The starting design is a 112-residue nanobody that sits against helices and loops of an Mcm7-like DNA replication licensing factor (isoform X1) from Neoptera, possibly a single domain of that protein. All structures and binding effects here are computed, not measured, and may be mistaken.

Target: MSKASLATSQPTVRGQTVFDRIFNTIQQFAGTNKVVKLAEVREQCASKGFGPDLIEECIESYEELNVWQVNQARTTLTFV

Starting nanobody: EVQLVESGGGLVQAGGSLRLSCVASGIITDDNNMAWYRQPPGNERDWVATILRGFTSYADSVKGRFTVSRDNAKNTLYLQMNSLEPEDTATYYCWDRKNSIWGQGTLVTVSS

Here is the predicted structure of the unmutated complex.
């Protein structure tokens, strides 16, 4: 992961504001659905201008927090 | 069967504060993914805030002004709303994602 990508996101706290913005995008896209396709999640986030590395870091970070689960093939995201 | 009942809504002037409560009839824990939504008059229901364990997240429009919290001993979810703006006028709903259950809503009207 490039350290420069975290520095270019313009957050007040490194990573936190960008991850919150990516989460907001995913939450808005998913609505009340329990399961969403990661391909669609990535498209929605990319359309908002987020880089692919930051999108994946956000998905992984909230996976570690058990906010959602991602299948082994990394094709679907399921909210807990 | 879990039911959610919101309260604390009302009329408030811009710049004011309100604290909403959502009381669950069944047991909710830190493992319940809970959220606040709001529906402005004539508009769709919009996500406001999420809480799951220690994780919280907020819509951009409320970040820094609203705080979600829970008191598991009281089976209650809270939304502290500060620096209210007329655009915050809406019916506010709590939602238990785990059980797919909505409350009935509580109306918040912010006057200028």
């Amino acid at each position: 992961m490039s350290k420069a990508s975290l520095a270019t996101s313009q957050p007040t706290v490194r990573g936190q504001t960008v991850f919150d913005r990516i989460f907001n995008t995913i939450q808005q896209f998913a609505g009340t659905n329990k399961v969403v396709k990661l391909a669609e999640v990535r498209e929605q986030c990319a359309s908002k201008g987020f880089g692919p590395d930051l999108i994946e870091e956000c998905i992984e970070s909230y996976e570690e927090l058990n906010v959602w689960q991602v299948n082994q093939a990394r094709t679907t995201l399921t909210f807990v | 069967e879990v039911q959610l009942v919101e309260s604390g809504g009302g009329l408030v002037q811009a710049g004011g504060s309100l604290r909403l409560s959502c009381v669950a009839s069944g047991i909710i824990t830190d493992d319940n993914n809970m959220a606040w939504y709001r529906q402005p008059p004539g508009n769709e229901r919009d996500w406001v805030a999420t809480i799951l364990r220690g994780f919280t997240s907020y819509a951009d429009s409320v970040k820094g002004r609203f705080t979600v919290s829970r008191d598991n001993a009281k089976n209650t979810l809270y939304l502290q709303m500060n620096s209210l703006e007329p655009e915050d006028t809406a019916t506010y709903y709590c939602w238990d994602r785990k059980n797919s259950i909505w409350g009935q809503g509580t109306l918040v009207t912010v006057s200028s």

Numbering is sequential along each chain, with no antibody scheme. In the binder's CDR2, Phe55 and Ser57 rest on target Phe23. CDR3's Arg97 lies against target Phe79 and hydrogen-bonds to target Gln27 and the backbone of Gly31 and Asn33. Binder Tyr37, Trp95 and Trp102 gather around target Thr32.

Q: What do Y58L and R97K do to the starting design?

A: Predicted binding is reduced. Binder Tyr58 had bonded through its backbone to target Asn24, and lysine offers fewer hydrogen-bond donors than Arg97. No reliable pose emerges, so the cause is uncertain.

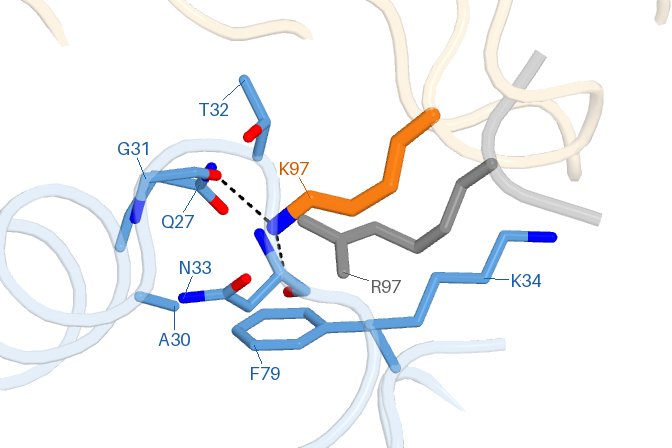
R97K, with the old side chain gray, the new one orange, and target residues including Gln27, Gly31 and Phe79 blue. In every panel, a dashed line is a polar contact in that particular model; the text counts only contacts that most of the models share.

Q: How does the starting design fare with S57E and S100K?

A: It underperforms in silico and cannot be placed with confidence. Binder Ser100 had no steady contact, while Ser57 touched target Phe23. Glutamate may be unwelcome beside that ring and the target's acidic Asp20.

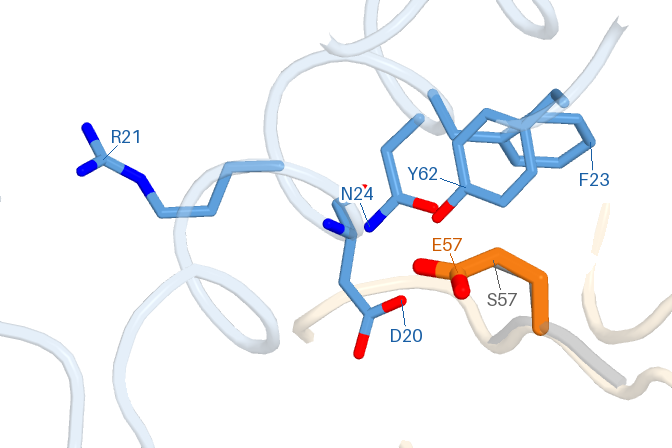
S57E laid onto the earlier pose, near target Asp20, Phe23 and Tyr62.

Q: What about Y58F with R97G?

A: This design is inferior by the score, and its pose is unresolved. Phenylalanine removes only a hydroxyl, whereas glycine removes the whole side chain that reached target Gln27 and Phe79, making R97G the likelier cause.

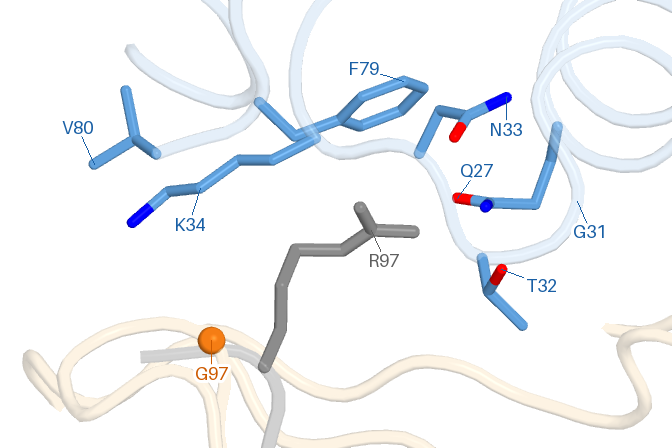
R97G beside target Gln27, Gly31 and Phe79.

Q: What happens with S57W and R97L?

A: Predicted binding is greatly improved, and both substitutions are carried forward in the best design so far. Where serine touched only target Phe23, Trp57 spreads across Asp20, Phe23, Tyr62 and Val67, hydrogen-bonding to Asp20 and Tyr62. Leu97 trades arginine's hydrogen bonds for packing against target Lys34, Phe79 and Val80. Binder Phe55 leaves target Phe23 and Tyr62, while binder Arg53 gains a bond to the backbone of target Leu65. Burying more nonpolar surface probably helps, though neither substitution can take the credit alone.

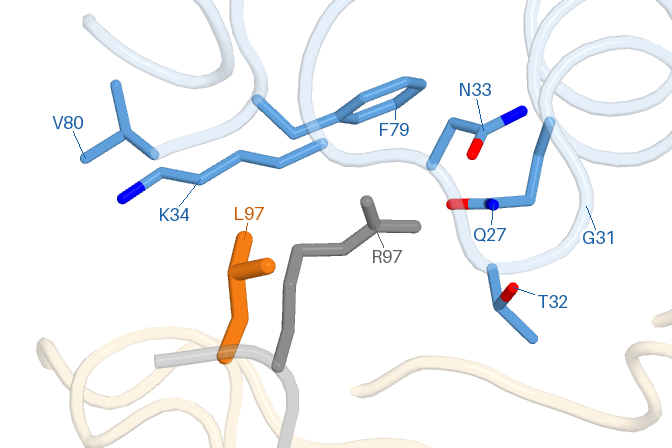
R97L among target Lys34, Phe79 and Val80.

Q: How does this new design respond to W57L and L97R?

A: It underperforms badly in silico, with no dependable pose. Arg97 is back, and leucine at 57 has neither tryptophan's breadth nor its ability to hydrogen-bond to target Asp20 and Tyr62. Being nonpolar may not be enough there.

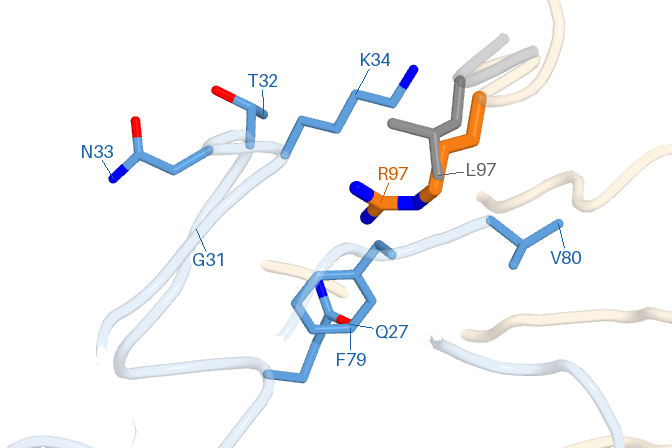
L97R near target Gln27, Lys34 and Phe79.

Q: And if those positions take W57K and L97Y?

A: The result is far inferior by the score. Lys57 forms a salt bridge with target Asp20 and retains Phe23 and Tyr62, but loses Val67. Tyr97 bonds to target Gln27 and Lys34 and still meets Phe79, but not Val80. The new polar contacts apparently fail to repay the lost packing.

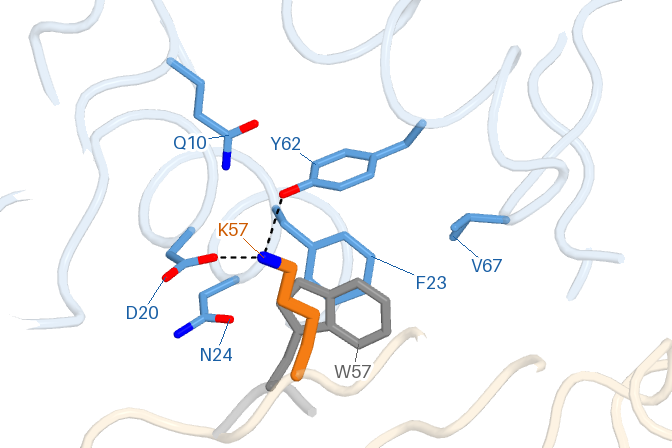
W57K with target Asp20, Phe23, Tyr62 and Val67.

Q: What comes of F55K with W57S?

A: Predicted binding is sharply reduced, and the pose is uncertain. In the best design so far, Phe55 covers target Leu65 and Val67, next to the Trp57 patch. Replacing both rings with polar side chains probably leaves this surface poorly covered.

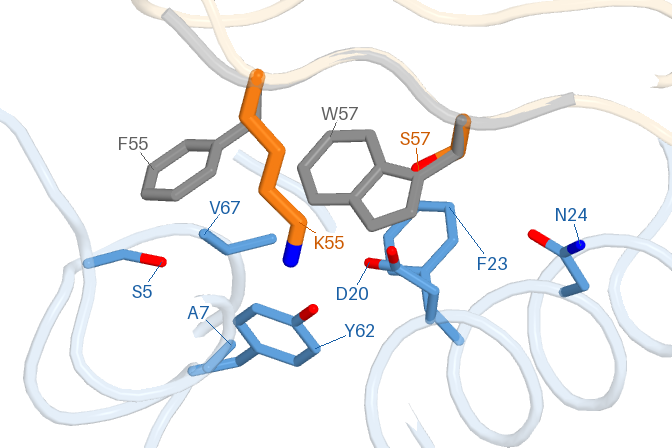
W57S and F55K laid onto the earlier pose, with target Phe23, Tyr62 and Val67.

Q: What is the effect of R53L and F55T?

A: The design underperforms by a wide margin in silico. Arg53's bonds to the backbone of target Leu65 and Asn66 vanish, along with Phe55's packing. Leu53 meets target Leu6 instead, which Thr55 only grazes. Binder Trp57 also loses its bond to target Tyr62, suggesting that its neighbours help seat it.

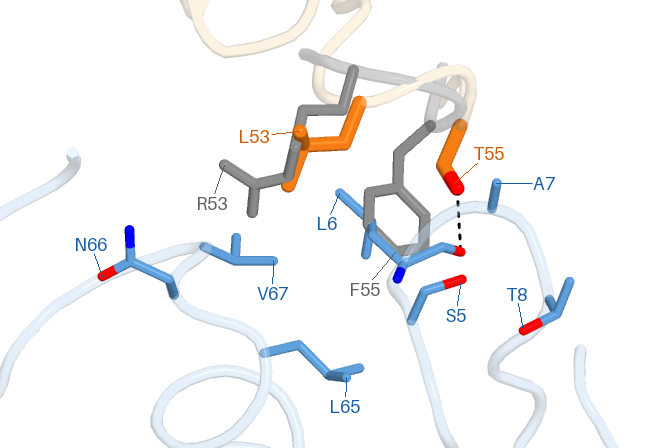
R53L and F55T near target Leu6, Leu65 and Asn66.

Q: How do F55D and W57Y compare?

A: By the score they are far inferior, and no trustworthy pose results. Aspartate puts a charge where phenylalanine met nonpolar target Leu65 and Val67, and tyrosine is smaller than tryptophan. Either could be responsible.

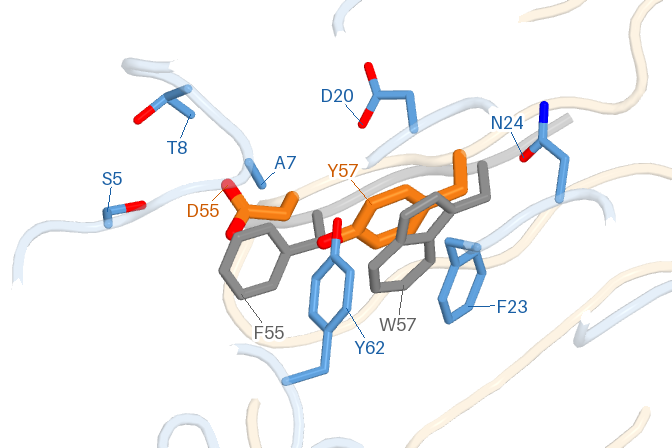
W57Y and F55D with target Asp20, Phe23 and Tyr62.

Q: What follows from N33A with W57L?

A: Predicted binding is much reduced, and the binder's placement is unclear. Alanine cannot make binder Asn33's side-chain bond to the backbone of target Val80, and leucine again removes the broad ring over target Phe23 and Tyr62. Both losses may matter.

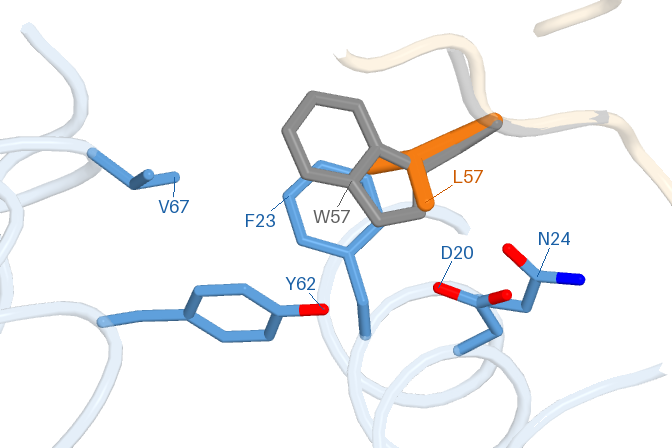
W57L laid onto the earlier pose, beside target Phe23, Tyr62 and Val67.

Q: What do N33Y and L97F bring?

A: The design underperforms in silico, and its pose shifts. Tyr33 trades the bond to target Val80 for one to the Val67 backbone and contacts Val67, Phe79 and Val80. Phe97, however, only brushes target Gln27, Gly31 and Lys34. Binder Thr50 gains a bond to target Gln27, but Trp57 loses target Tyr62 and Trp47 loses target Phe23. The larger rings may push the binder off its seat.

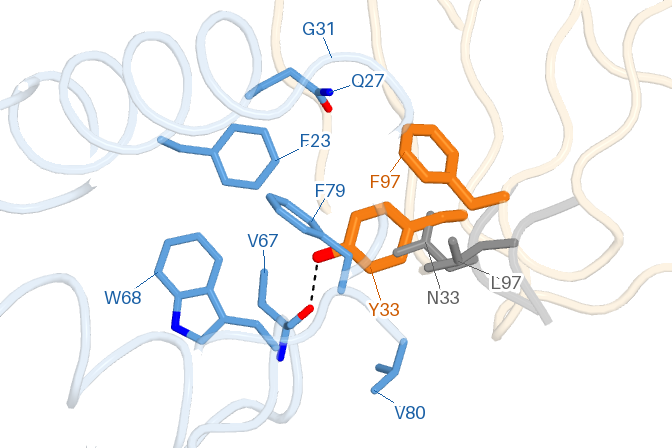
N33Y and L97F among target Gln27, Val67, Phe79 and Val80.

Q: How about N33L with Y58D?

A: This pair is far inferior by the score. Leu33 loses asparagine's bond to target Val80 and scarcely reaches the target, while Asp58 keeps the backbone bond to target Asn24. Binder Thr50 again gains target Gln27, and Trp47 loses target Phe23. The missing bond is a plausible cost, as is the new charge.

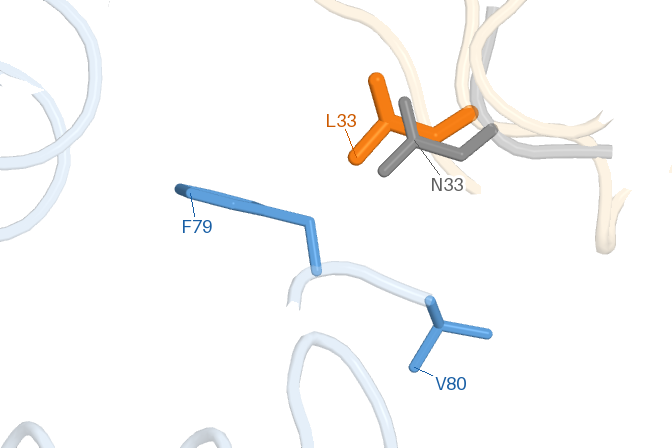
N33L beside target Phe79 and Val80.

Q: Where do L52Y and R53K lead?

A: To a large reduction in predicted binding. Tyr52 keeps leucine's contact with target Val67 and adds a bond to the Asn66 backbone, but Lys53 only skims target Leu65 and Asn66. Arginine's forked tip may bridge those backbone groups in a way lysine cannot.

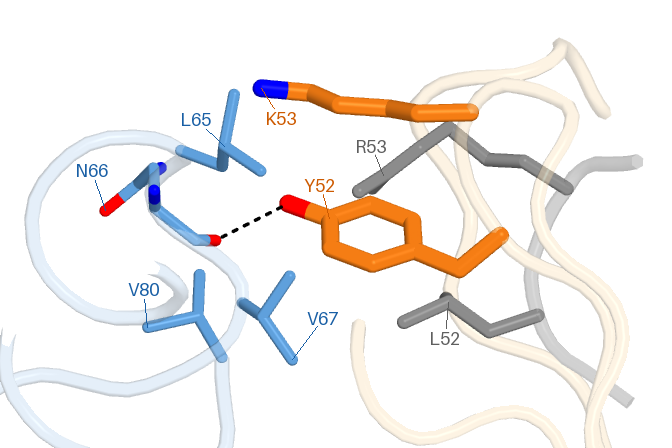
L52Y and R53K with target Leu65, Asn66 and Val67.

Q: What does F55Y do alongside W57S?

A: The design underperforms heavily in silico and finds no convincing pose. Tyrosine preserves the ring that met target Leu65 and Val67, so losing binder Trp57 is the likelier cause, though it is not isolated.

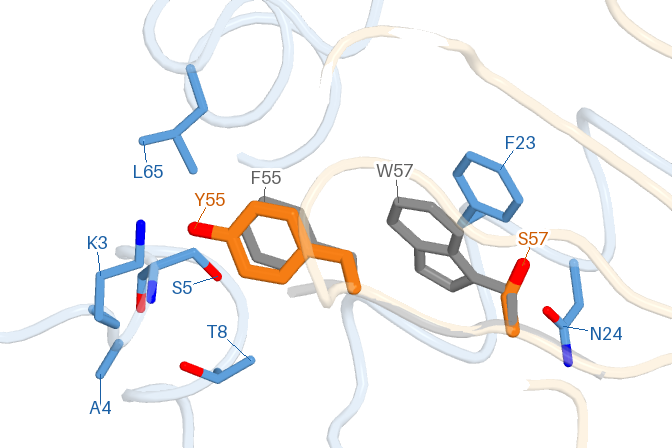
F55Y and W57S laid onto the earlier pose, near target Phe23, Asn24 and Leu65.

Q: What results from G54D and S100K?

A: This design outperforms the best design so far in silico, and both substitutions are kept. Neither position holds a steady target contact before or after, and binder Trp47 loses target Phe23, so the contacts do not explain the gain.

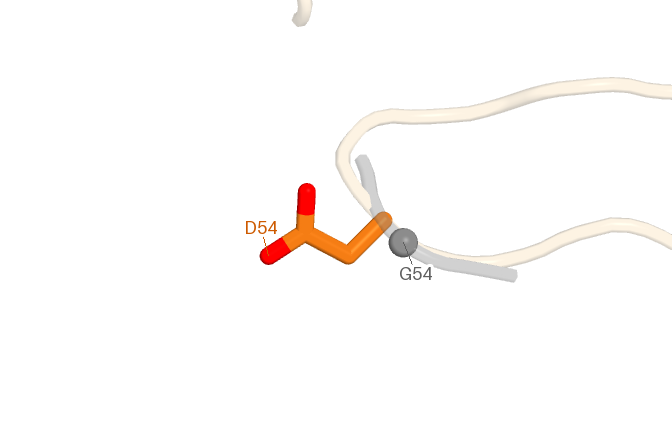
G54D, with no target residue close enough to be drawn.

Q: What happens when R53W and A59S are added?

A: Predicted binding is greatly reduced. Trp53 hardly reaches target Leu65 and Asn66, whose backbone arginine had bonded, and Ser59 stays as peripheral as alanine. Binder Tyr37 gains a bond to target Gln27 and Trp47 regains target Phe23, but these seem not to make up for Arg53.

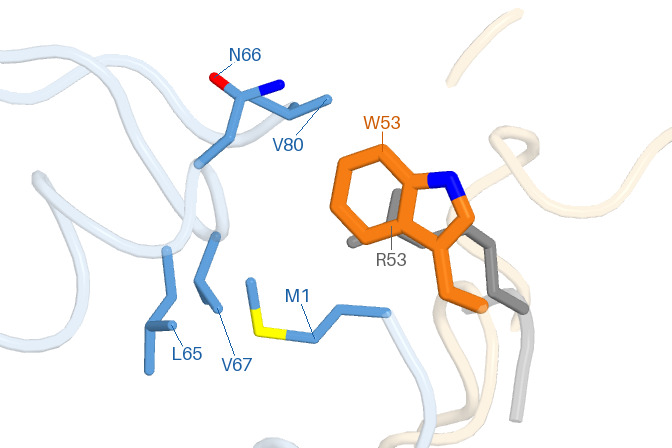
R53W near target Leu65, Asn66 and Val67.

The best design overall carries G54D, S57W, R97L and S100K. It is far superior to the start by the score, and its interface is modelled with confidence.

Final nanobody: EVQLVESGGGLVQAGGSLRLSCVASGIITDDNNMAWYRQPPGNERDWVATILRDFTWYADSVKGRFTVSRDNAKNTLYLQMNSLEPEDTATYYCWDLKNKIWGQGTLVTVSS

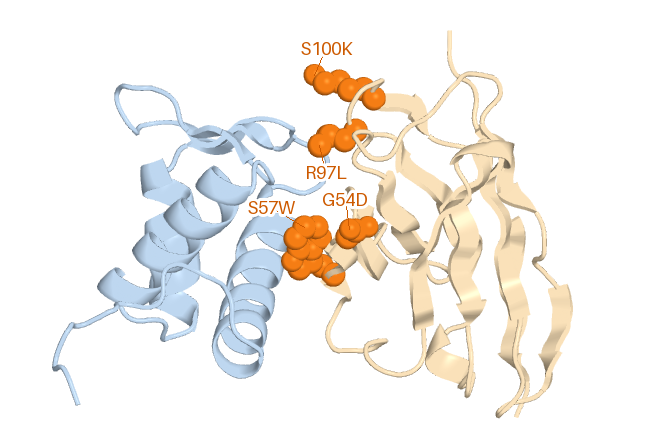
The whole final complex, with the target pale blue, the binder pale orange, and side chains that differ from the start as orange spheres.

For this target, the predictions favor an interface built around CDR2. They prefer tryptophan at binder 57, over target Asp20, Phe23, Tyr62 and Val67, phenylalanine at 55 against target Leu65 and Val67, and arginine at 53 to bond the backbone of target Leu65 and Asn66. Elsewhere they favor leucine at binder 97, beside target Lys34, and asparagine at binder 33 for the backbone of target Val80. Binder Tyr37, Trp95 and Trp102 around target Thr32, Trp47 along the target's Asn24 helix, and Lys63 paired with target Asp20 also contribute contacts, but go untested.

The predictions disfavor smaller or charged side chains at 57, polar ones at 55, replacements for Arg53 or binder Asn33, and aromatic rings at 97. Because the substitutions come in pairs, each preference is an inference. Together they suggest that an extra hydrogen bond or salt bridge is a poor trade here for broad packing or an existing bond to the target's backbone.